Reshaping an antibody Fv against copper-exporting P-type ATPase A

The surface this antibody covers on copper-exporting P-type ATPase A, from Gammaproteobacteria, centres on a loop and the start of a helix, where two cysteines flank a pair of glycines. Neighbouring strands and loops add hydrophobic and charged side chains on either side.

Target sequence: MATIQLALLGLTCGGCVKKVKEALEQVNGVETVLVELDSAEINGTASTEDLIEAIETAGFEAQIK

Starting antibody: VH: EVHLVESGGALVKPGGSLKLSCAASGFDLSRYPMSWVRQTPDKRLEWVATIFGNDDWIYYPDSVKGQFTISRDNAKNTLYLQMSSLKSEDTAMYYCSIAITVSEKYWGQGTSVTVSS VL: DVLMTQTPLSLPVSLGDQASISCKSSQSLVDEYGNAFLEWYLQKPGQSPKLLVYKVSERASGVPDRFSGSGSGTDFTLKISRVEAEDLGTYYCFQGFYDPFAFGGGTKLEIK

Folding the sequences together gives this model.
């Protein structure tokens, strides 16, 4: 179990937040997700690399905090 | 320095078509959501299109859906708005905009479109 | 569609006055995670709009502290504590929560 904190770029809307949340929830090992306009907190066993890739595939950018 | 320059605005007749361009510099437009917003002569602002980073997620309001197409050419760092079946109510100043972060948003200077007989 | 209603439409002031601009949305702009999707823009004469305030109350970079945003849910206010000449122009609120995204109708801040 780990808590991963990411900075999010390019989120401007409620649809953006929902898209990122949905993308993160589909990653293997994710247990909980909190998504804000400028950050996300993810708990579980998923790697930071997989989480960032999911966000980028959804059309946004993420960086380690 | 982030810089956006719109072009392609013109006077067109109703039913006509027009393609607007927004040249970007100082950033890679492929990484950020970009939008077109228009300002009608009465100074109201209307959001008319957004494209997100992977081009699979595109928004239009119902007022322009099927009429406008947003796209971008990442190699040229340029955003486009293809407009068809233009009506008098499409007369406006058209701005492109980009959201780098929630707090860091930029607009171009606008390009003017007039739809008139 | 979410309605964004700004009042007043025109706000004449003297320099140094306090100004207050209201924006009301027909639906809440705060999601279940506490994200708030209300922004304020200023368009000075002859210029494109520029971001002043995001997330209801956060000032964009370079925006003086005489600007303050507040509000919750559906009722939002932009205040200018001491109006200066560079503050004149038209103010717009904007919601990015519901599709379609929408601006308020604008409030023109002008000298009496």
């Amino acid at each position: 179990m780990a808590t991963i904190q990411l900075a999010l770029l390019g989120l401007t809307c409620g649809g953006c937040v929902k898209k990122v949340k949905e993308a993160l929830e589909q990653v293997n090992g994710v247990e909980t997700v909190l998504v804000e306009l400028d950050s996300a907190e993810i708990n579980g066993t998923a790697s930071t690399e997989d989480l960032i890739e999911a966000i980028e595939t959804a059309g946004f950018e993420a960086q380690i905090k | 320095e982030v810089h956006l320059v719109e072009s392609g605005g013109a006077l067109v007749k109703p039913g006509g078509s027009l393609k607007l361009s927004c040249a970007a510099s100082g950033f890679d437009l492929s990484r950020y959501p970009m939008s077109w917003v228009r300002q009608t002569p009465d100074k109201r602002l209307e959001w008319v299109a957004t494209i997100f980073g992977n081009d699979d997620w595109i928004y239009y309001p119902d007022s322009v859906k099927g009429q406008f197409t947003i796209s971008r050419d990442n190699a040229k760092n340029t955003l486009y708005l293809q407009m068809s079946s233009l009506k008098s109510e499409d007369t406006a100043m058209y701005y492109c905009s980009i959201a780098i972060t929630v707090s860091e948003k930029y607009w171009g200077q606008g390009t003017s479109v007039t739809v008139s007989s | 569609d979410v309605l964004m209603t700004q009042t007043p439409l025109s706000l004449p002031v003297s320099l140094g006055d306090q100004a207050s601009i209201s924006c009301k949305s027909s639906q809440s702009l705060v999601d279940e995670y506490g994200n708030a999707f209300l922004e304020w823009y200023l368009q000075k004469p002859g210029q494109s709009p520029k971001l002043l305030v995001y997330k209801v109350s956060e000032r964009a970079s370079g925006v003086p502290d005489r600007f303050s945003g507040s509000g919750s849910g559906t009722d939002f206010t932009l205040k200018i504590s001491r109006v200066e000449a560079e503050d004149l122009g038209t103010y717009y609120c904007f919601q990015g929560f519901y599709d379609p995204f929408a601006f308020g109708g604008g409030t023109k801040l002008e000298i009496k």

None of these antibodies has been made or assayed, so every structure and outcome is computed rather than measured. Antibody residues carry the prefix VH or VL and are numbered sequentially along each chain, not by an antibody scheme. Residues without a prefix belong to the target. Each mutant is built on, and compared with, the working design, meaning the best so far.

What happens with VH P33→S + VH Y59→F + VL K55→P + VL F101→Y? VH P33 rests on target G10, VH Y59 grazes G15, VL K55 meets L37 and forms a salt bridge with D38, and VL F101 lies against C13.

Prediction: The mutant underperforms in silico, and the starting antibody stays. It cannot be placed reliably on the target. Losing the salt bridge may contribute, but no single swap can be blamed.

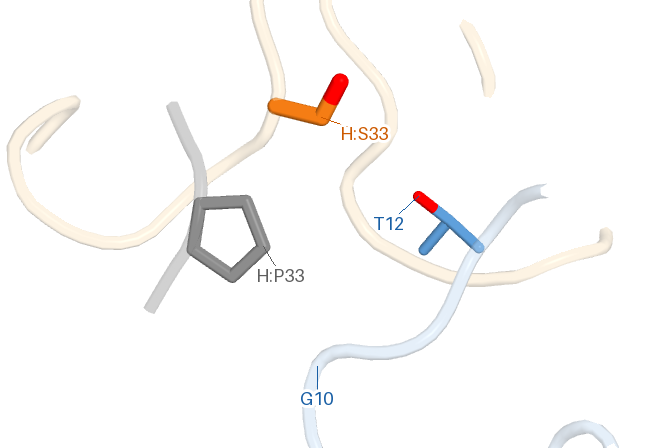
VH P33→S near target G10 and T12, with the old side chain gray, the new one orange and target residues blue. Only one of the repeated predictions is pictured each time, with dashes for its possible hydrogen bonds; the text counts only contacts that most of the models share.

What does VL F37→V do? This CDR-L1 ring spans target C13, G14, V17 and L37.

Prediction: The swap is tolerated, though not adopted. Valine may preserve enough hydrophobic character, but the modelled complex is too uncertain to confirm that.

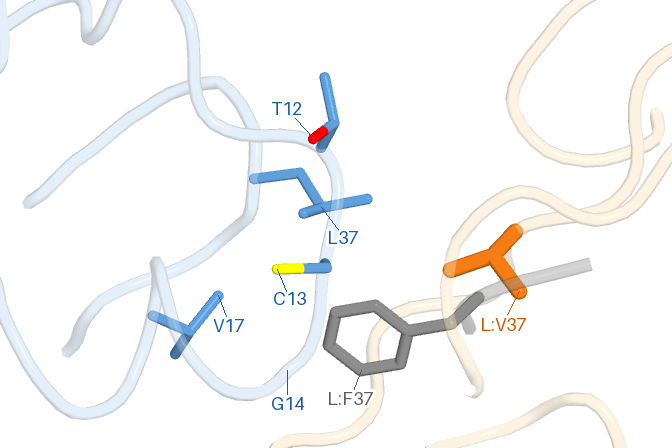
VL F37→V with target C13, G14, V17 and L37.

How does VH F52→Y + VL G96→N fare? VH F52, in CDR-H2, contacts target C16 and F60, while VL G96, in CDR-L3, shares a backbone hydrogen bond with G14.

Prediction: The pair outperforms in silico and enters the working design. VL N96 keeps the G14 bond, adds one to the T12 backbone and nestles against C13. VH Y52 retains C16 but not F60, and VH Y32 gains a hydrogen bond to E61. Satisfying exposed loop backbone is a plausible benefit, although neither swap is tested alone.

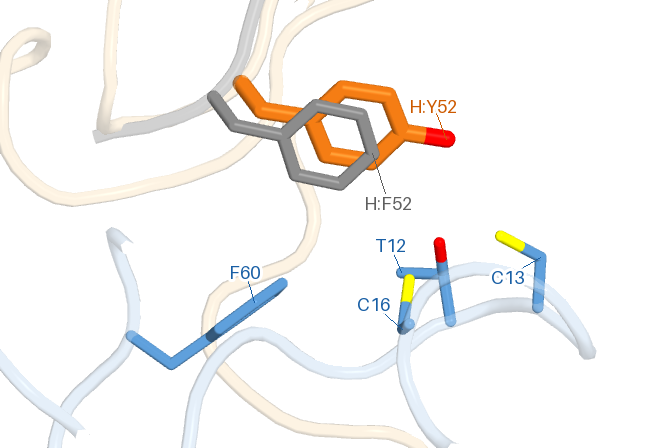
VH F52→Y with target T12, C13, C16 and F60.

What follows from VH G53→N + VH N54→Y + VL D31→S + VL F37→E? The VH pair skims the target's T57 to G59 stretch, VL D31 brushes V17, and VL F37 covers C13, G14, V17 and L37.

Prediction: The combination is severely damaging and is dropped. No dependable binding geometry emerges. Putting a carboxylate against a largely nonpolar patch is a likely cost, though the other swaps may share the blame.

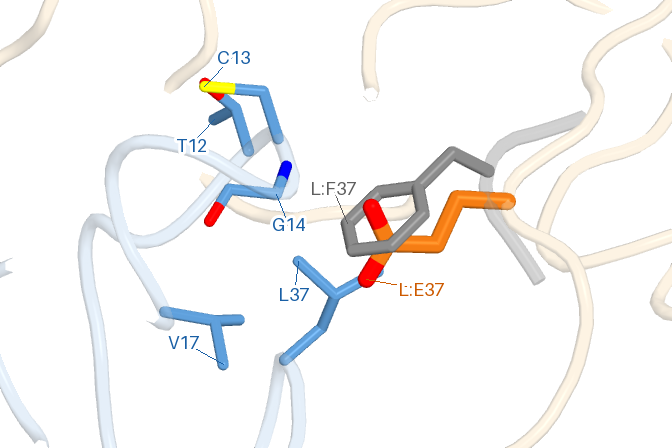
VL F37→E with target C13, G14, V17 and L37.

What is the effect of VL F97→K? This CDR-L3 phenylalanine leans on target G14.

Prediction: The mutant performs about the same in silico, so the working design stands. Lysine only grazes G14, while VL N35 picks up contact with L37. The ring appears dispensable.

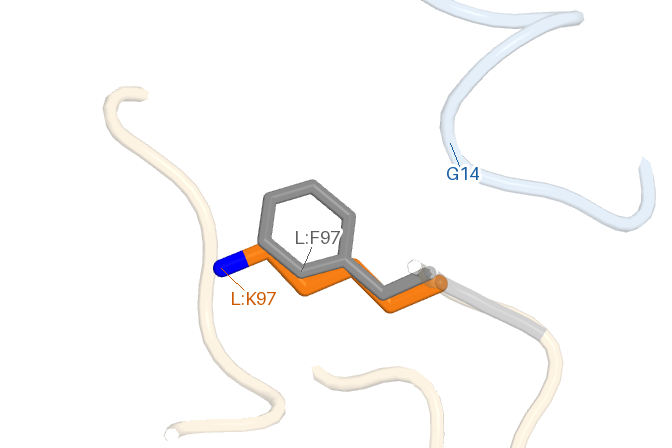
VL F97→K beside target G14.

And VH N54→G? In the working design, this CDR-H2 asparagine makes only glancing contact with target T57, A58 and G59.

Prediction: Removing the side chain is tolerated, but the swap is not kept. Glycine has no lasting target contact, and VL K55 slips off L37. The asparagine seems to contribute little.

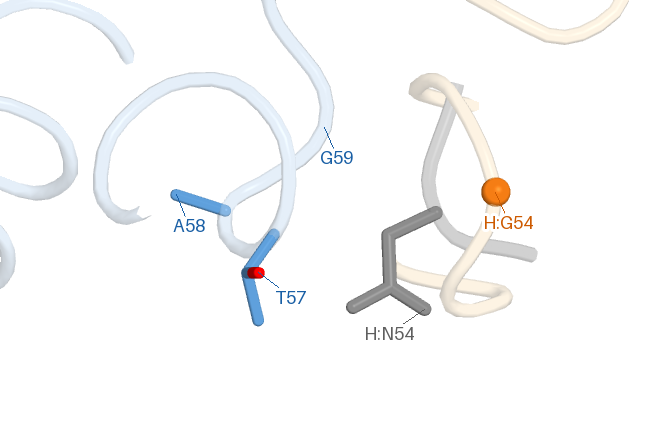
VH N54→G beside target T57, A58 and G59.

What comes of VH G53→S + VL E32→K + VL Y33→D + VL K55→R? VH G53 brushes target G59 and VL E32 brushes K21. VL Y33 lies across V17, K21, L34 and V35, and VL K55 meets L37 and D38.

Prediction: This set underperforms in silico and is discarded. Its placement is uncertain, but trading a broad aromatic face for a small acid may leave the hydrophobic strand residues poorly covered.

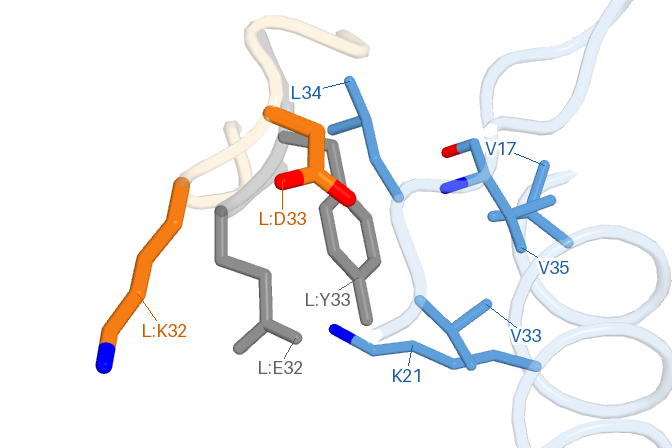
VL Y33→D + VL E32→K with target V17, K21, L34 and V35.

How about VH W57→Y + VH I100→K + VL Y33→T + VL F101→W? VH W57 covers target G15, C16, K19 and F60, and VH I100 bonds to G10 backbone to backbone. VL Y33 spans V17, K21, L34 and V35, and VL F101 meets C13.

Prediction: The result is roughly neutral, and nothing is carried forward. VH Y57 keeps only K19 and VL T33 only L34, while the G10 bond and C13 contact survive. VH T101 leaves L9, but VH N54 settles on G59, and VH A99 and VH K105 reach T12. Gains may offset losses.

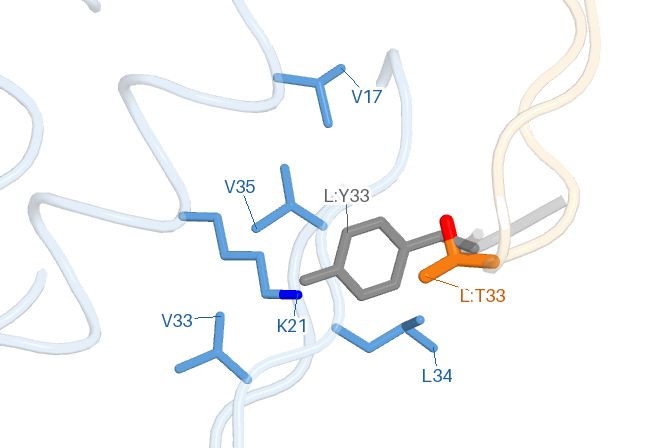
VL Y33→T with target V17, K21, L34 and V35.

What does VH R31→K do? This CDR-H1 arginine sits at the fringe of target G59 and E61.

Prediction: The swap is tolerated without displacing the working design. Lysine forms a salt bridge with E61, and VL E32 forms another with K21. Such exposed ion pairs may scarcely repay the cost of shedding water.

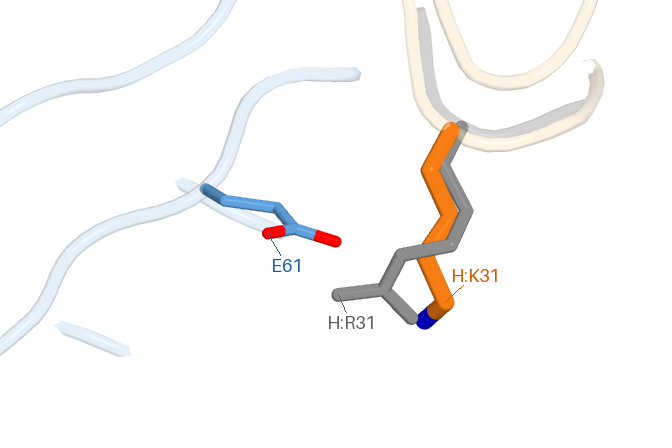
VH R31→K beside target E61.

What happens with VL F101→P? The CDR-L3 ring sits against target C13.

Prediction: Proline is damaging, so phenylalanine stays. No trustworthy arrangement of the complex is found. Proline has less reach and restricts the backbone, either of which could disturb the fit around C13.

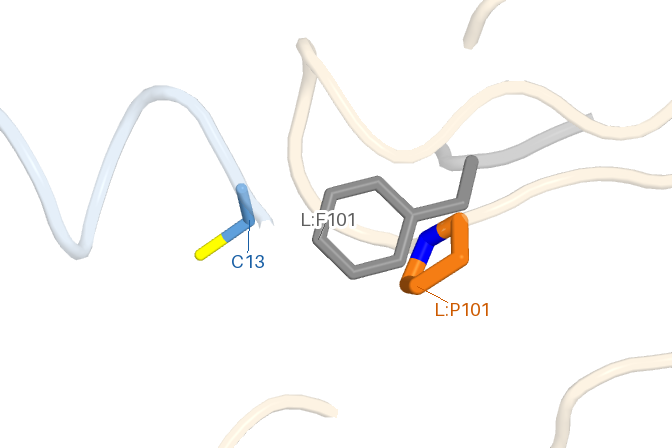
VL F101→P beside target C13.

How does VH R31→N + VH P33→S + VH N54→Q + VL N35→F fare? VH R31 and VH N54 lightly touch the region around target G59, and VH P33 rests on G10. VL N35 hydrogen-bonds to the backbone of V35 and L37 and contacts E36.

Prediction: The mutant underperforms in silico and is set aside. Its contacts cannot be read with confidence. Phenylalanine cannot make asparagine's side-chain hydrogen bonds, which is one possible cause.

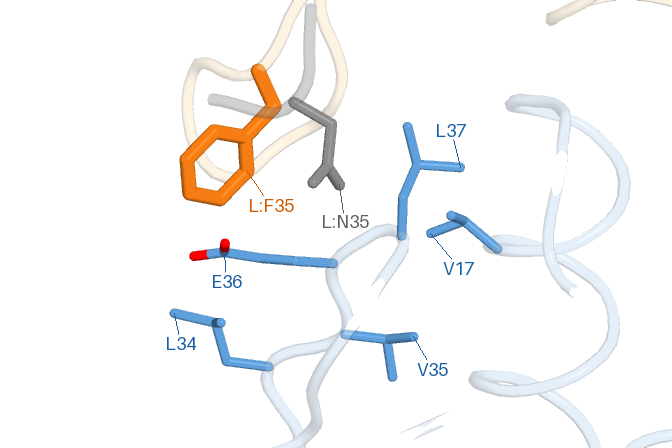
VL N35→F with target L34, V35, E36 and L37.

What follows from VH R31→K + VH N54→G + VL F97→K? VH R31 skims target G59 and E61, VH N54 skims T57 to G59, and VL F97 leans on G14.

Prediction: Together these individually neutral swaps outperform in silico, and all join the working design. VH K31 still only grazes G59 and E61, VH G54 holds no contact, and VL K97 brushes G14 and G15. The contacts do not explain the gain; small effects may add up.

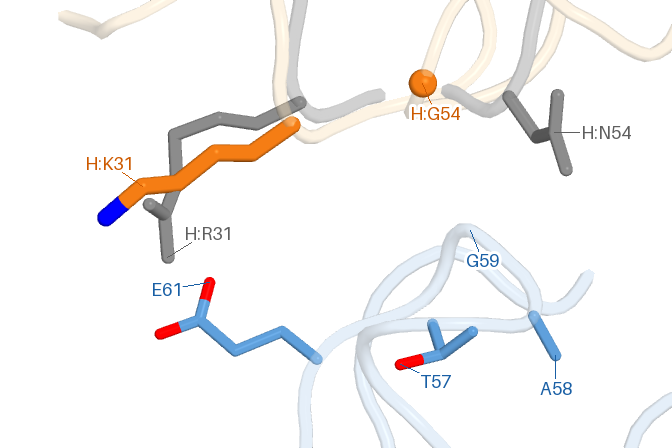
VH R31→K + VH N54→G with target T57, A58, G59 and E61.

And VH Y32→K? This CDR-H1 tyrosine lies against target L9 and hydrogen-bonds to E61.

Prediction: Lysine is tolerated but not retained. It makes a salt bridge with E61 and VH P33 gains T12, while the L9 contact and the bond from VH I100 to G10 disappear. The exchange appears to be even.

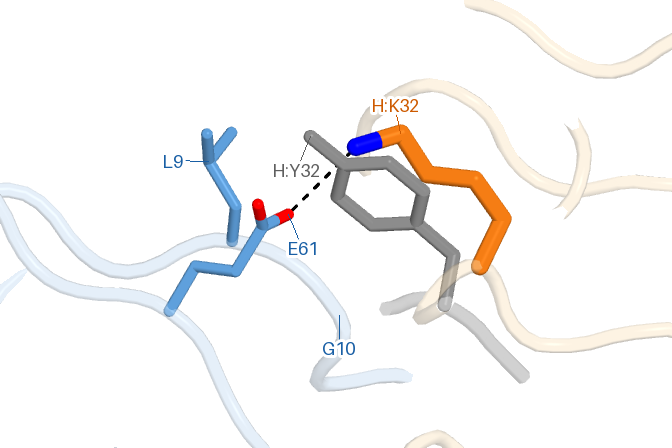
VH Y32→K with target L9, G10 and E61.

What comes of VH G53→P + VH W57→D + VH V102→P + VH E104→K? In CDR-H2, VH G53 brushes target G59 and VH W57 covers G15, C16, K19 and F60. In CDR-H3, VH V102 meets L37 and D38, while VH E104 has no stable target partner.

Prediction: The mutant outperforms by a wide margin in silico and becomes the working design. VH D57 and VH D55 both form salt bridges with K19, VH Y52 gains G15 and K19, and VH P53 fits against G59 and F60. VH P102 keeps L37, and VH K104 remains unengaged. Packing at L9 and G10 is lost, as is the G10 backbone bond. Charge pairing around K19 and stiffer loops could account for the gain, but the swaps are not separated.

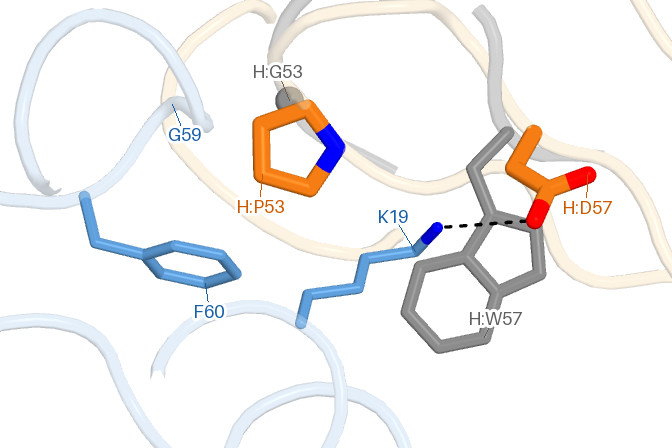
VH W57→D + VH G53→P with target K19, G59 and F60, the old binder laid onto the new pose.

What is the effect of VL F37→T? The ring still covers target C13, G14, V17 and L37.

Prediction: This swap is severely damaging and is rejected, with no convincing docked arrangement. Similarly sized valine is tolerated in the starting antibody, so lost bulk alone is an incomplete explanation. Threonine's polarity may suit the patch poorly, or the remodelled interface may depend more on the ring.

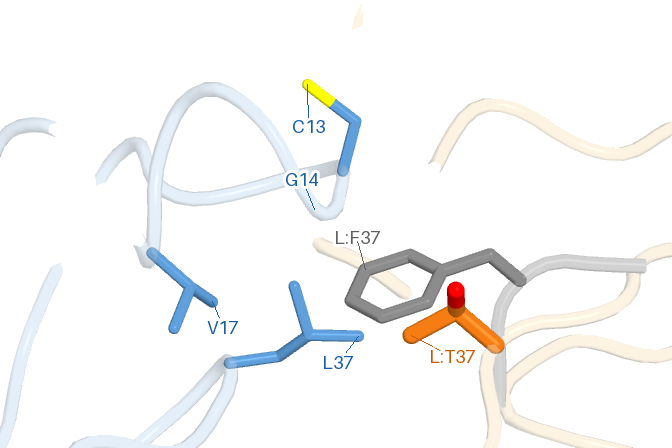
VL F37→T with target C13, G14, V17 and L37.

What does VL A36→K do? This CDR-L1 alanine makes no persistent contact with the target.

Prediction: The swap is advantageous and is carried forward. Lysine also stays off the target, and VL F37 loses its contact with V17. Direct contacts leave the gain unexplained; an effect on loop shape or overall charge is possible.

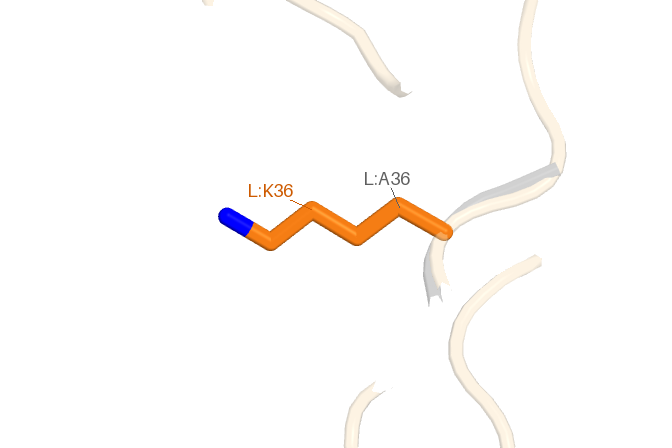
VL A36→K, with no target residue close enough to be drawn.

How about VH I100→Y + VL N35→L? VH I100 now just skims target G10 and T12, while VL N35 bonds to the backbone of V35 and L37 and contacts E36.

Prediction: The pair underperforms badly in silico and is dropped. VH Y100 only grazes T12. VL L35 touches E36 and L37 but makes neither hydrogen bond, and VL Y33 loses V17, K21 and V35. The asparagine probably holds CDR-L1 in register with the strand, although the VH swap may also matter.

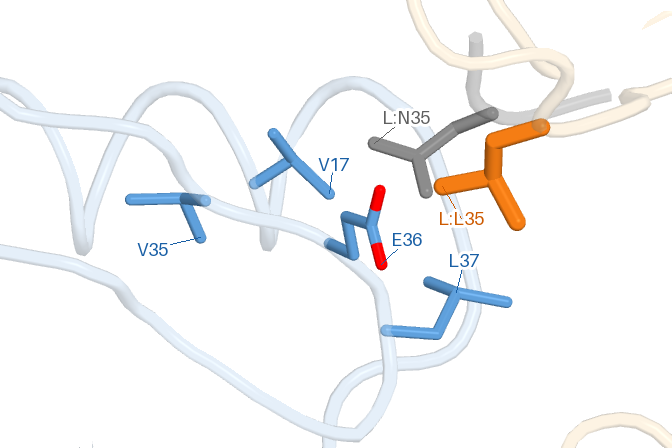
VL N35→L with target V17, V35, E36 and L37.

What happens with VH P33→L? This CDR-H1 proline now makes only faint contact with target G10, T12 and C16.

Prediction: Leucine is advantageous and is kept. It lightly touches T12, C13 and C16. It may fill space beside the cysteines better, though such faint contacts do not settle the reason.

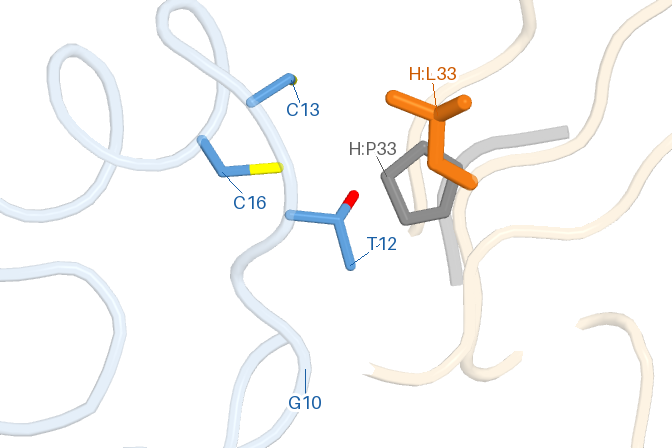
VH P33→L with target G10, T12, C13 and C16.

The best design overall: VH: EVHLVESGGALVKPGGSLKLSCAASGFDLSKYLMSWVRQTPDKRLEWVATIYPGDDDIYYPDSVKGQFTISRDNAKNTLYLQMSSLKSEDTAMYYCSIAITPSKKYWGQGTSVTVSS VL: DVLMTQTPLSLPVSLGDQASISCKSSQSLVDEYGNKFLEWYLQKPGQSPKLLVYKVSERASGVPDRFSGSGSGTDFTLKISRVEAEDLGTYYCFQNKYDPFAFGGGTKLEIK

It carries VH R31→K + VH P33→L + VH F52→Y + VH G53→P + VH N54→G + VH W57→D + VH V102→P + VH E104→K + VL A36→K + VL G96→N + VL F97→K. It far outperforms the starting antibody in silico, and its interface is modelled with confidence.

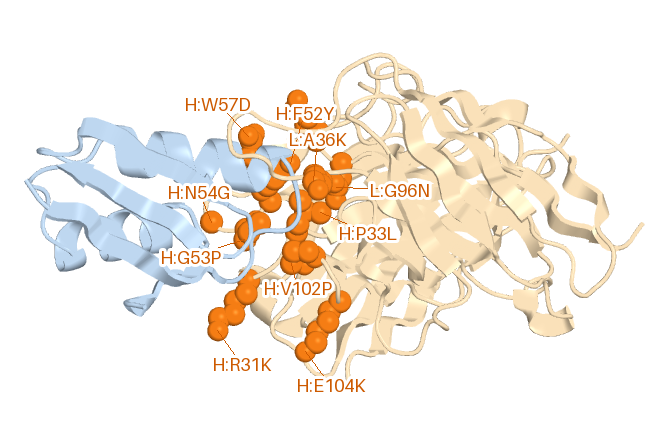
The whole final complex, with the target pale blue, the binder pale orange and side chains that differ from the start as orange spheres.

At the centre of this site, the predictions favor aromatic cover and hydrogen bonds to exposed backbone. VH Y52, VL F37 and VL F101 surround the target's cysteine motif, while VL Y33 covers V17, K21, L34 and V35. Small amides suit the backbone sites, with VL N96 at T12 and VL N35 at V35 and L37.

Around that centre, they favor acids at VH 55 and VH 57 facing K19, and compact prolines at VH 53 against G59 and F60 and at VH 102 against L37, although these features are supported only as a group. Leucine suits VH 33. Lysine at VH 31 pairs with E61, but that bridge alone brings no clear predicted gain.

The predictions argue against polar or charged residues at VL 37, proline at VL 101 and, on evidence from combined swaps only, hydrophobic replacements for VL N35 that give up its hydrogen bonds to the target backbone.